Nanobody substitutions against an archaeal phosphopantetheine adenylyltransferase

A strand glutamate, set beside leucine, isoleucine and proline side chains, was the most distinctive residue of this site on phosphopantetheine adenylyltransferase from a Candidatus Helarchaeota archaeon. The starting binder, a 125-residue nanobody, lay against it with CDR1 and CDR2.

Target sequence: MLHVVGVAGTFGPLHIGHEVLLRKAFEVGEKVLVALTTEAMLQRKELKEKIPPYDTRKEHLERFLKAEGFEGRYEIIPLDDPYGVAITLEEQEGIVTSEDTRKGAEKINKIRKERGMKPLKIFTIKLVSARDGKPISSTRMRKSEIDSEGNLKD

Starting nanobody: QVQLVESGGGLVQAGGSLRLSCAASGRPPDFYVSGWFRQAPGKEREFVAAIFVRIGITYYADSVKGRFTISRDNAKNTVYLQMNSLKPEDTAVYYCAATRPGGSAGRSPEDFDYWGQGTQVTVSS

Predicted complex (target, then binder):
Amino acid sequence: MLHVVGVAGTFGPLHIGHEVLLRKAFEVGEKVLVALTTEAMLQRKELKEKIPPYDTRKEHLERFLKAEGFEGRYEIIPLDDPYGVAITLEEQEGIVTSEDTRKGAEKINKIRKERGMKPLKIFTIKLVSARDGKPISSTRMRKSEIDSEGNLKD
Amino acid sequence: QVQLVESGGGLVQAGGSLRLSCAASGRPPDFYVSGWFRQAPGKEREFVAAIFVRIGITYYADSVKGRFTISRDNAKNTVYLQMNSLKPEDTAVYYCAATRPGGSAGRSPEDFDYWGQGTQVTVSS
């Protein structure tokens, strides 16, 4: 088990794919930094006006993490840029990604190397599929295509 | 309304140790990061060490790694800086600082929202 692991996302709205991602972070890391995107990061997101405010997304995350029994093992920190503390915090040892976000972690490791920092160990999970065989995503939920468990909506 | 108050500064010979304390008074918010900066005469304020208050993750300036240790006591809402193997170049005013909930985790004075008045540390040869 690594000492400090990071995981990042918008988590808006939270869905079962996010839950798998978060559980993996606590499986591989003793302490987890959950980087939550601020509005500054959301300007290019599809249907950004339907994304809940930062404080609402943080409250939903806190509710989930507490229900899982992870109290005392995490801090939710704001993410104002694609890299956050991952390129400045030498004490971070790992990062958990999904298949579609792995490239971001590889770029973080390029920057860490340029700065003389130890590379993060990258843990990548498979995307969780909805009932139609396509990945669950918050964007699809905002479009009313699926619910948080990947069931199709009319 | 919220005040950070440093204590424990003083005069010490090179190679010696000091322990600084930073207590928050009033009704402080739940800080995300608490830390220490220092400023020598004629120089800019520089980062020393910081701690994520809730989970205890720490980070340090290169110049103090291995010699200084930041820690916290949640029951007392107090942050400490243990300074060992002190050198004359550690002479400075040491400032306690903290970030608001939802604040940044960084190394620049601009990242910090709350500041103490400072405590003098003087390391003689």

All structures and outcomes here were computed, and none was tested experimentally. Numbering runs sequentially along each chain, not by an antibody scheme. Every substitution was in the nanobody, and each mutant was compared with the parent sequence, meaning the best design up to that point.

F52→M/I57→S/Y59→I changed three CDR2 residues. F52 had rested on target L33, I57 on target V4, K31, L33 and L89, and Y59 on target L89. The predicted bond with the target was weaker than in the parent sequence. No reliable pose emerged, perhaps because too much hydrophobic cover was removed at once.

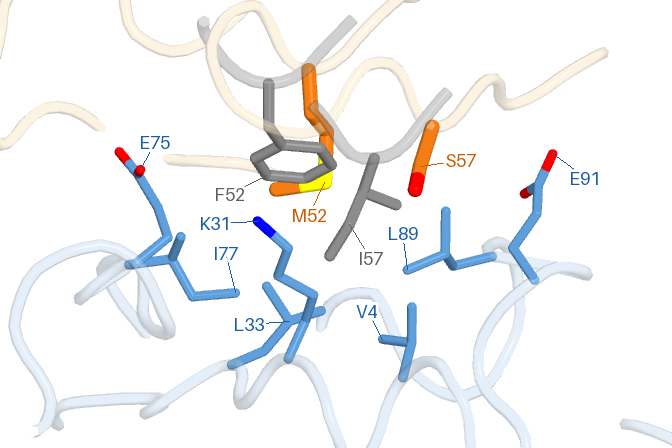
I57→S and F52→M, with old side chains gray, new ones orange, and target residues including V4, L33 and L89 blue. Each close-up shows one of several predicted models, with close polar atoms joined by dashes; some don't hold up in repeat predictions, and the text doesn't count them.

I57→V/T58→Y/Y59→K replaced two of the same packing residues, plus T58, which had grazed target L89 and E91. Modelled engagement of the target waned. The nanobody could not be placed with confidence, and no single substitution could be blamed.

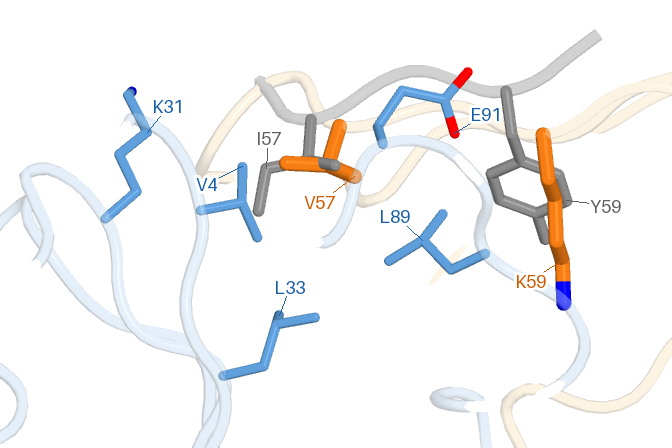
I57→V and Y59→K beside target V4, L33 and L89.

T58→R changed only that lightly touching threonine. Predicted binding paralleled that of the parent sequence, which was kept. The arginine formed a salt bridge with target E91, while nanobody Y32 lost its packing on target P78. Surface ion pairs often barely repay the cost of shedding water, which may have applied here.

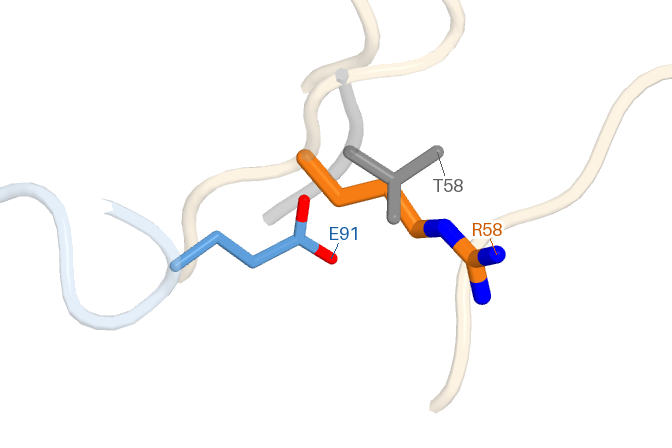
T58→R beside target E91.

I55→Q altered a CDR2 residue that lay against target Y74 and E75 and made a backbone hydrogen bond to target K31. In the model, it left the binder less sticky, with no dependable pose. Glutamine has the same backbone groups, so the branched, nonpolar side chain was probably what mattered.

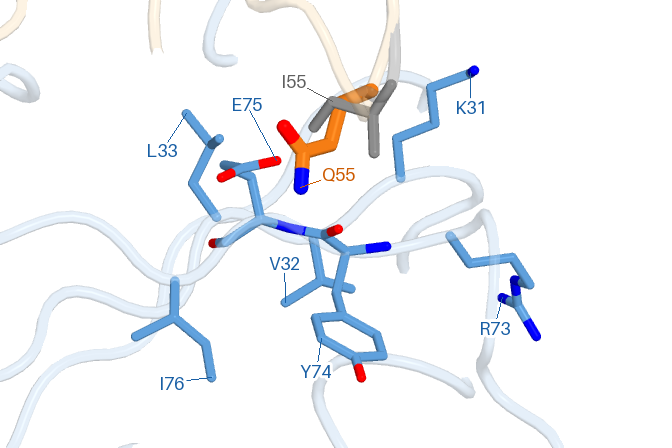
I55→Q laid onto the earlier pose, near target K31, Y74 and E75.

A105→D/G106→L fell in CDR3, where A105 had brushed target V85 and G106 had no lasting contact. The model returned improved binding, and this became the parent sequence. L106 packed against target V85, while D105 held no steady contact. Nanobody S104 also gained packing on target G84, and nanobody R54 a backbone hydrogen bond to target E75. Covering valine with leucine was the likeliest benefit, though neither substitution was tried alone.

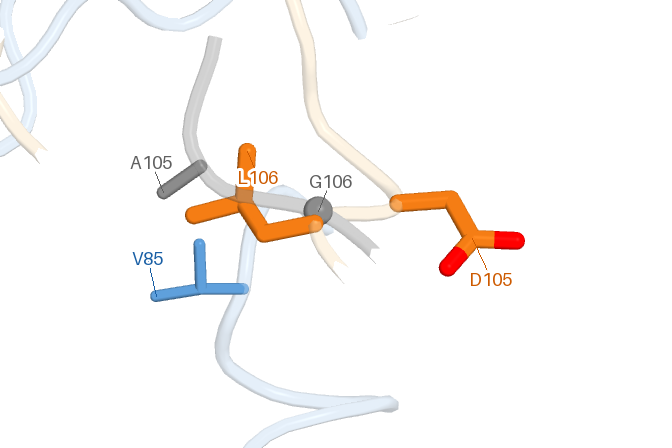
G106→L and A105→D with target V85.

F52→W/G102→F replaced a ring resting on target L33 and L89 and a CDR3 glycine skimming target P78 and D80. The pair was worth a look, because it impaired predicted binding. W52 reached target L33, E75, I77 and V85, and F102 met target P78 and V85, but R54's new hydrogen bond disappeared, as did I55's packing on target K31 and a salt bridge from framework K65 to target E90. The added bulk may have shifted the nanobody.

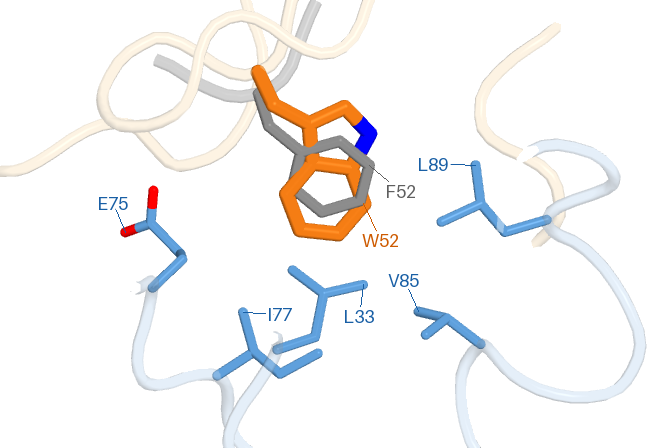
F52→W among target L33, E75, I77 and V85.

I57→F enlarged a side chain that now sat on target V4 and L33. The computed association was weaker than in the parent sequence. The ring touched target H3, V4, L89 and E91, while nanobody S104 came off target G84. Despite its reach, a rigid aromatic apparently fitted less well.

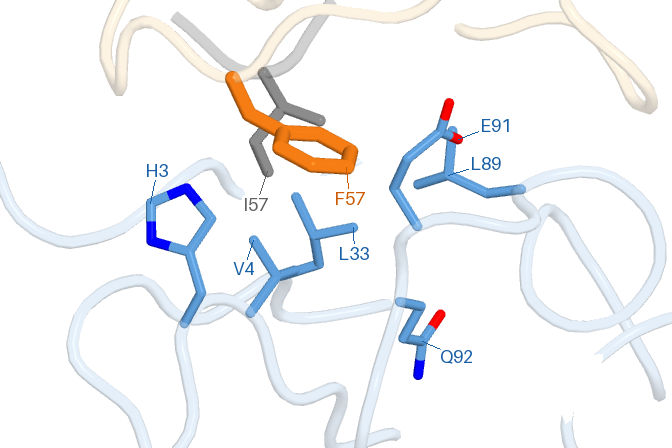
I57→F among target H3, V4, L89 and E91.

Y32→W/I57→F/L106→W spanned all three CDRs. Y32 had hydrogen-bonded to target K58 and lain along target E75 through P78, I57 had covered target V4 and L33, and L106 target V85. Predicted engagement fell sharply, leaving no trustworthy pose. The drop exceeded that for F57 alone, suggesting that one or both tryptophans added crowding.

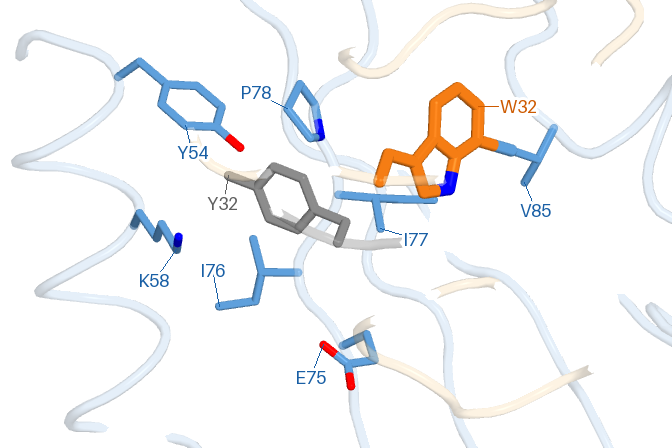
Y32→W near target K58, E75 and P78.

V53→K/I55→K/T58→N made CDR2 more polar. V53 had only grazed target E75, and T58 target E91, whereas I55 had nestled among target K31, L33 and R73 through E75, with backbone hydrogen bonds to K31 and E75. Modelled binding fell far short of the parent sequence, and the pose was uncertain. Lysine at 55 plausibly sacrificed packing while bringing positive charge toward target K31 and R73.

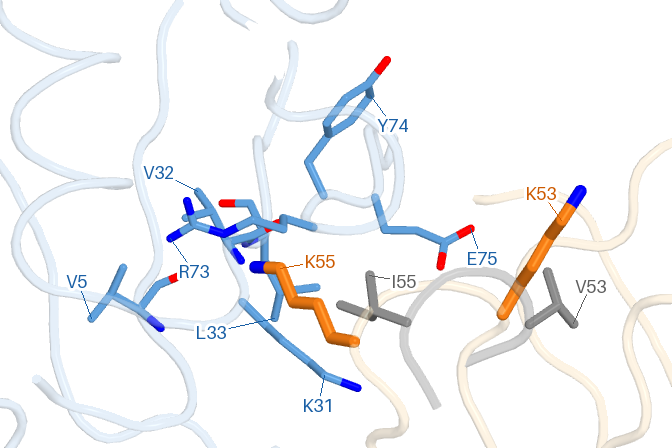
I55→K and V53→K laid onto the earlier pose, near target K31, R73 and E75.

Y32→F/R54→E changed the tyrosine hydrogen-bonded to target K58 and the arginine that paired with target E62 and held target E75. The prediction was a much less sticky binder, with no convincing placement. Repulsion between E54 and those glutamates seemed the likely cause, although the missing hydroxyl could have contributed.

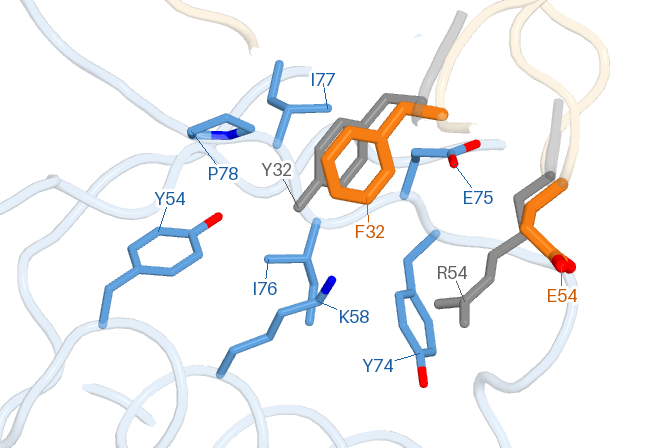
Y32→F and R54→E near target K58, E75 and P78.

Y59→F took the hydroxyl off a ring leaning on target L89. The model reported essentially unaltered binding, so the parent sequence stayed. F59 kept that contact, suggesting the hydroxyl was dispensable. New contacts elsewhere, including a salt bridge from nanobody D30 to target K58, brought no clear gain.

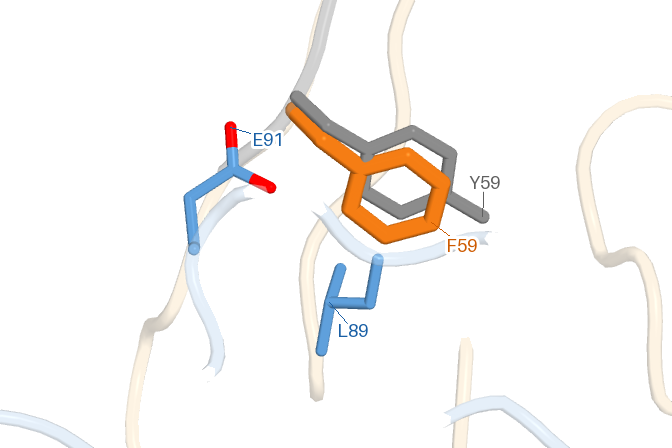
Y59→F beside target L89 and E91.

I57→L moved the branch point of the side chain on target V4 and L33. It merited attention because it improved predicted binding, and it was carried forward. L57 lay against target V4 and E91, nanobody F52 gained target E75, and nanobody D30 paired with target K58 while nearing the like-charged E62. Those F52 and D30 contacts had also appeared with Y59→F, so leucine's shape seemed the better explanation.

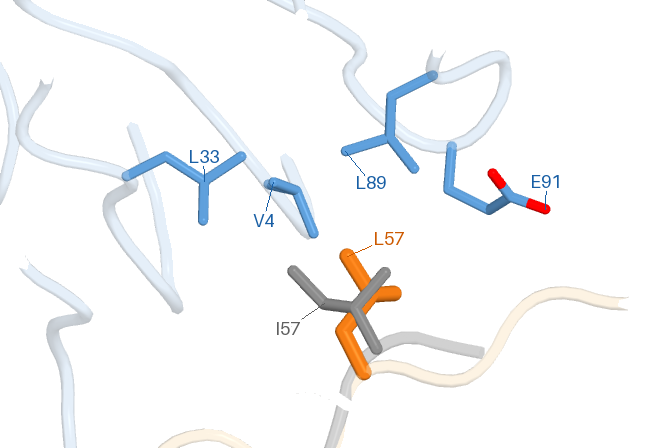
I57→L among target V4, L33, L89 and E91.

R107→Y replaced a CDR3 arginine that by now scarcely reached target T88. The bond with the target was predicted to be weaker than in the parent sequence. Tyrosine did pack against that threonine, so the contacts did not explain the loss.

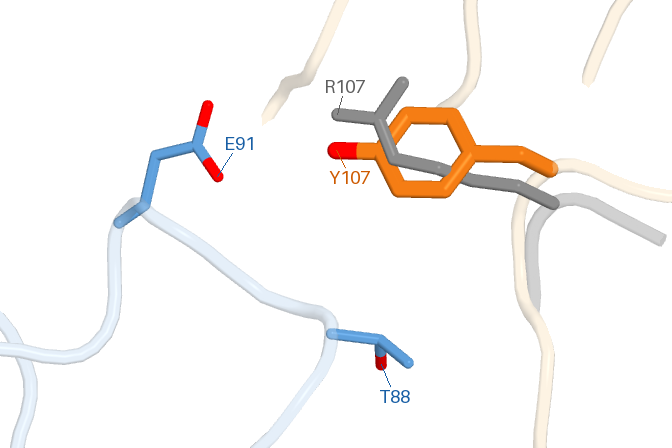
R107→Y beside target T88 and E91.

P101→G removed a CDR3 proline in glancing contact with target P78. Computed engagement intensified, and the mutant became the parent sequence. Glycine touched that residue just as lightly, leaving the gain unexplained by contacts; a freer backbone may have eased the loop.

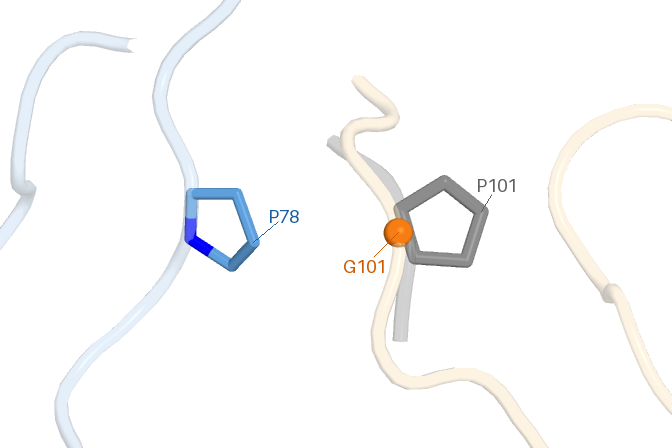
P101→G beside target P78.

V53→L/R100→A/S104→I involved CDR2 and CDR3. V53 had by then made a backbone hydrogen bond to target E75, R100 had skimmed target P78, and S104 had touched target G84 with a backbone hydrogen bond to target T88. Predicted binding outperformed the parent sequence, and all three substitutions were kept. I104 retained its hydrogen bond and packed against target D81 and I87, while L53 and A100 made only faint contact. The added nonpolar surface at 104 was a plausible cause, though it was never isolated.

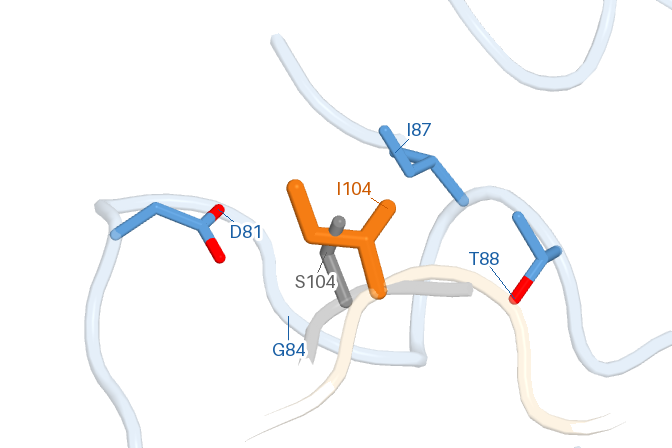
S104→I among target D81, G84, I87 and T88.

P29→D/T99→I changed a CDR1 and a CDR3 residue, neither in steady contact with the target. The modelled binder came out about as sticky as before, and the parent sequence stood. D29 grazed target K58, and I99 found no lasting partner. Nanobody R54 switched its salt bridge from target E62 to E75, while nanobody D30 left both target K58 and E62, so gains and losses may have cancelled.

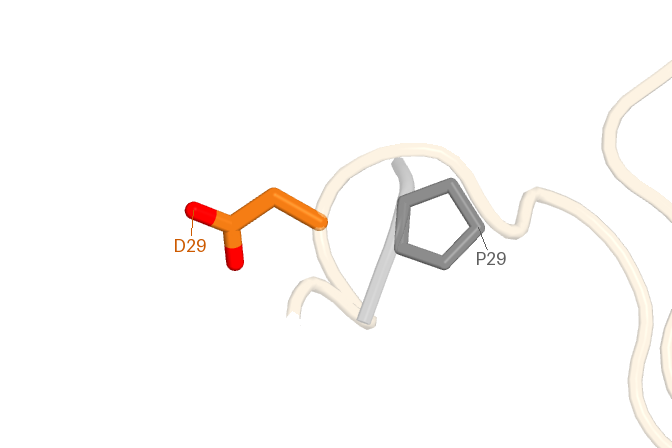
P29→D, with the old binder laid onto the new pose and no target residue close enough to draw.

The best design overall carried V53→L/I57→L/R100→A/P101→G/S104→I/A105→D/G106→L. It was predicted to bind far better than the starting nanobody, with a confidently modelled interface.

Final nanobody: QVQLVESGGGLVQAGGSLRLSCAASGRPPDFYVSGWFRQAPGKEREFVAAIFLRIGLTYYADSVKGRFTISRDNAKNTVYLQMNSLKPEDTAVYYCAATAGGGIDLRSPEDFDYWGQGTQVTVSS

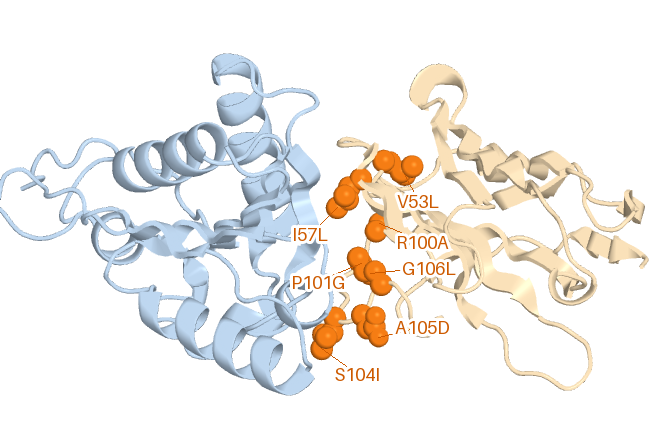
The final complex, with the target pale blue, the nanobody pale orange, and side chains that differ from the start as orange spheres.

For this target, the predictions favored a binder gathered around the strand bearing target E75. That meant tyrosine at 32 against target I77 and P78, phenylalanine at 52 over target L33 and L89, arginine at 54 paired with target E62, and isoleucine at 55 against target K31, R73 and Y74, with nanobody D30 pairing with target K58 nearby. At 57, over target V4, they preferred leucine to isoleucine or phenylalanine. In CDR3 they favored glycine at 101 and designs with aliphatic side chains at 104 and 106, facing target I87 and V85.

They disfavored polar side chains at 55, tyrosine at 107, and combinations that reversed the charge at 54, stripped hydrophobic residues from CDR2 or introduced tryptophan at the interface. An extra salt bridge or a larger ring was not in itself enough to improve predicted binding.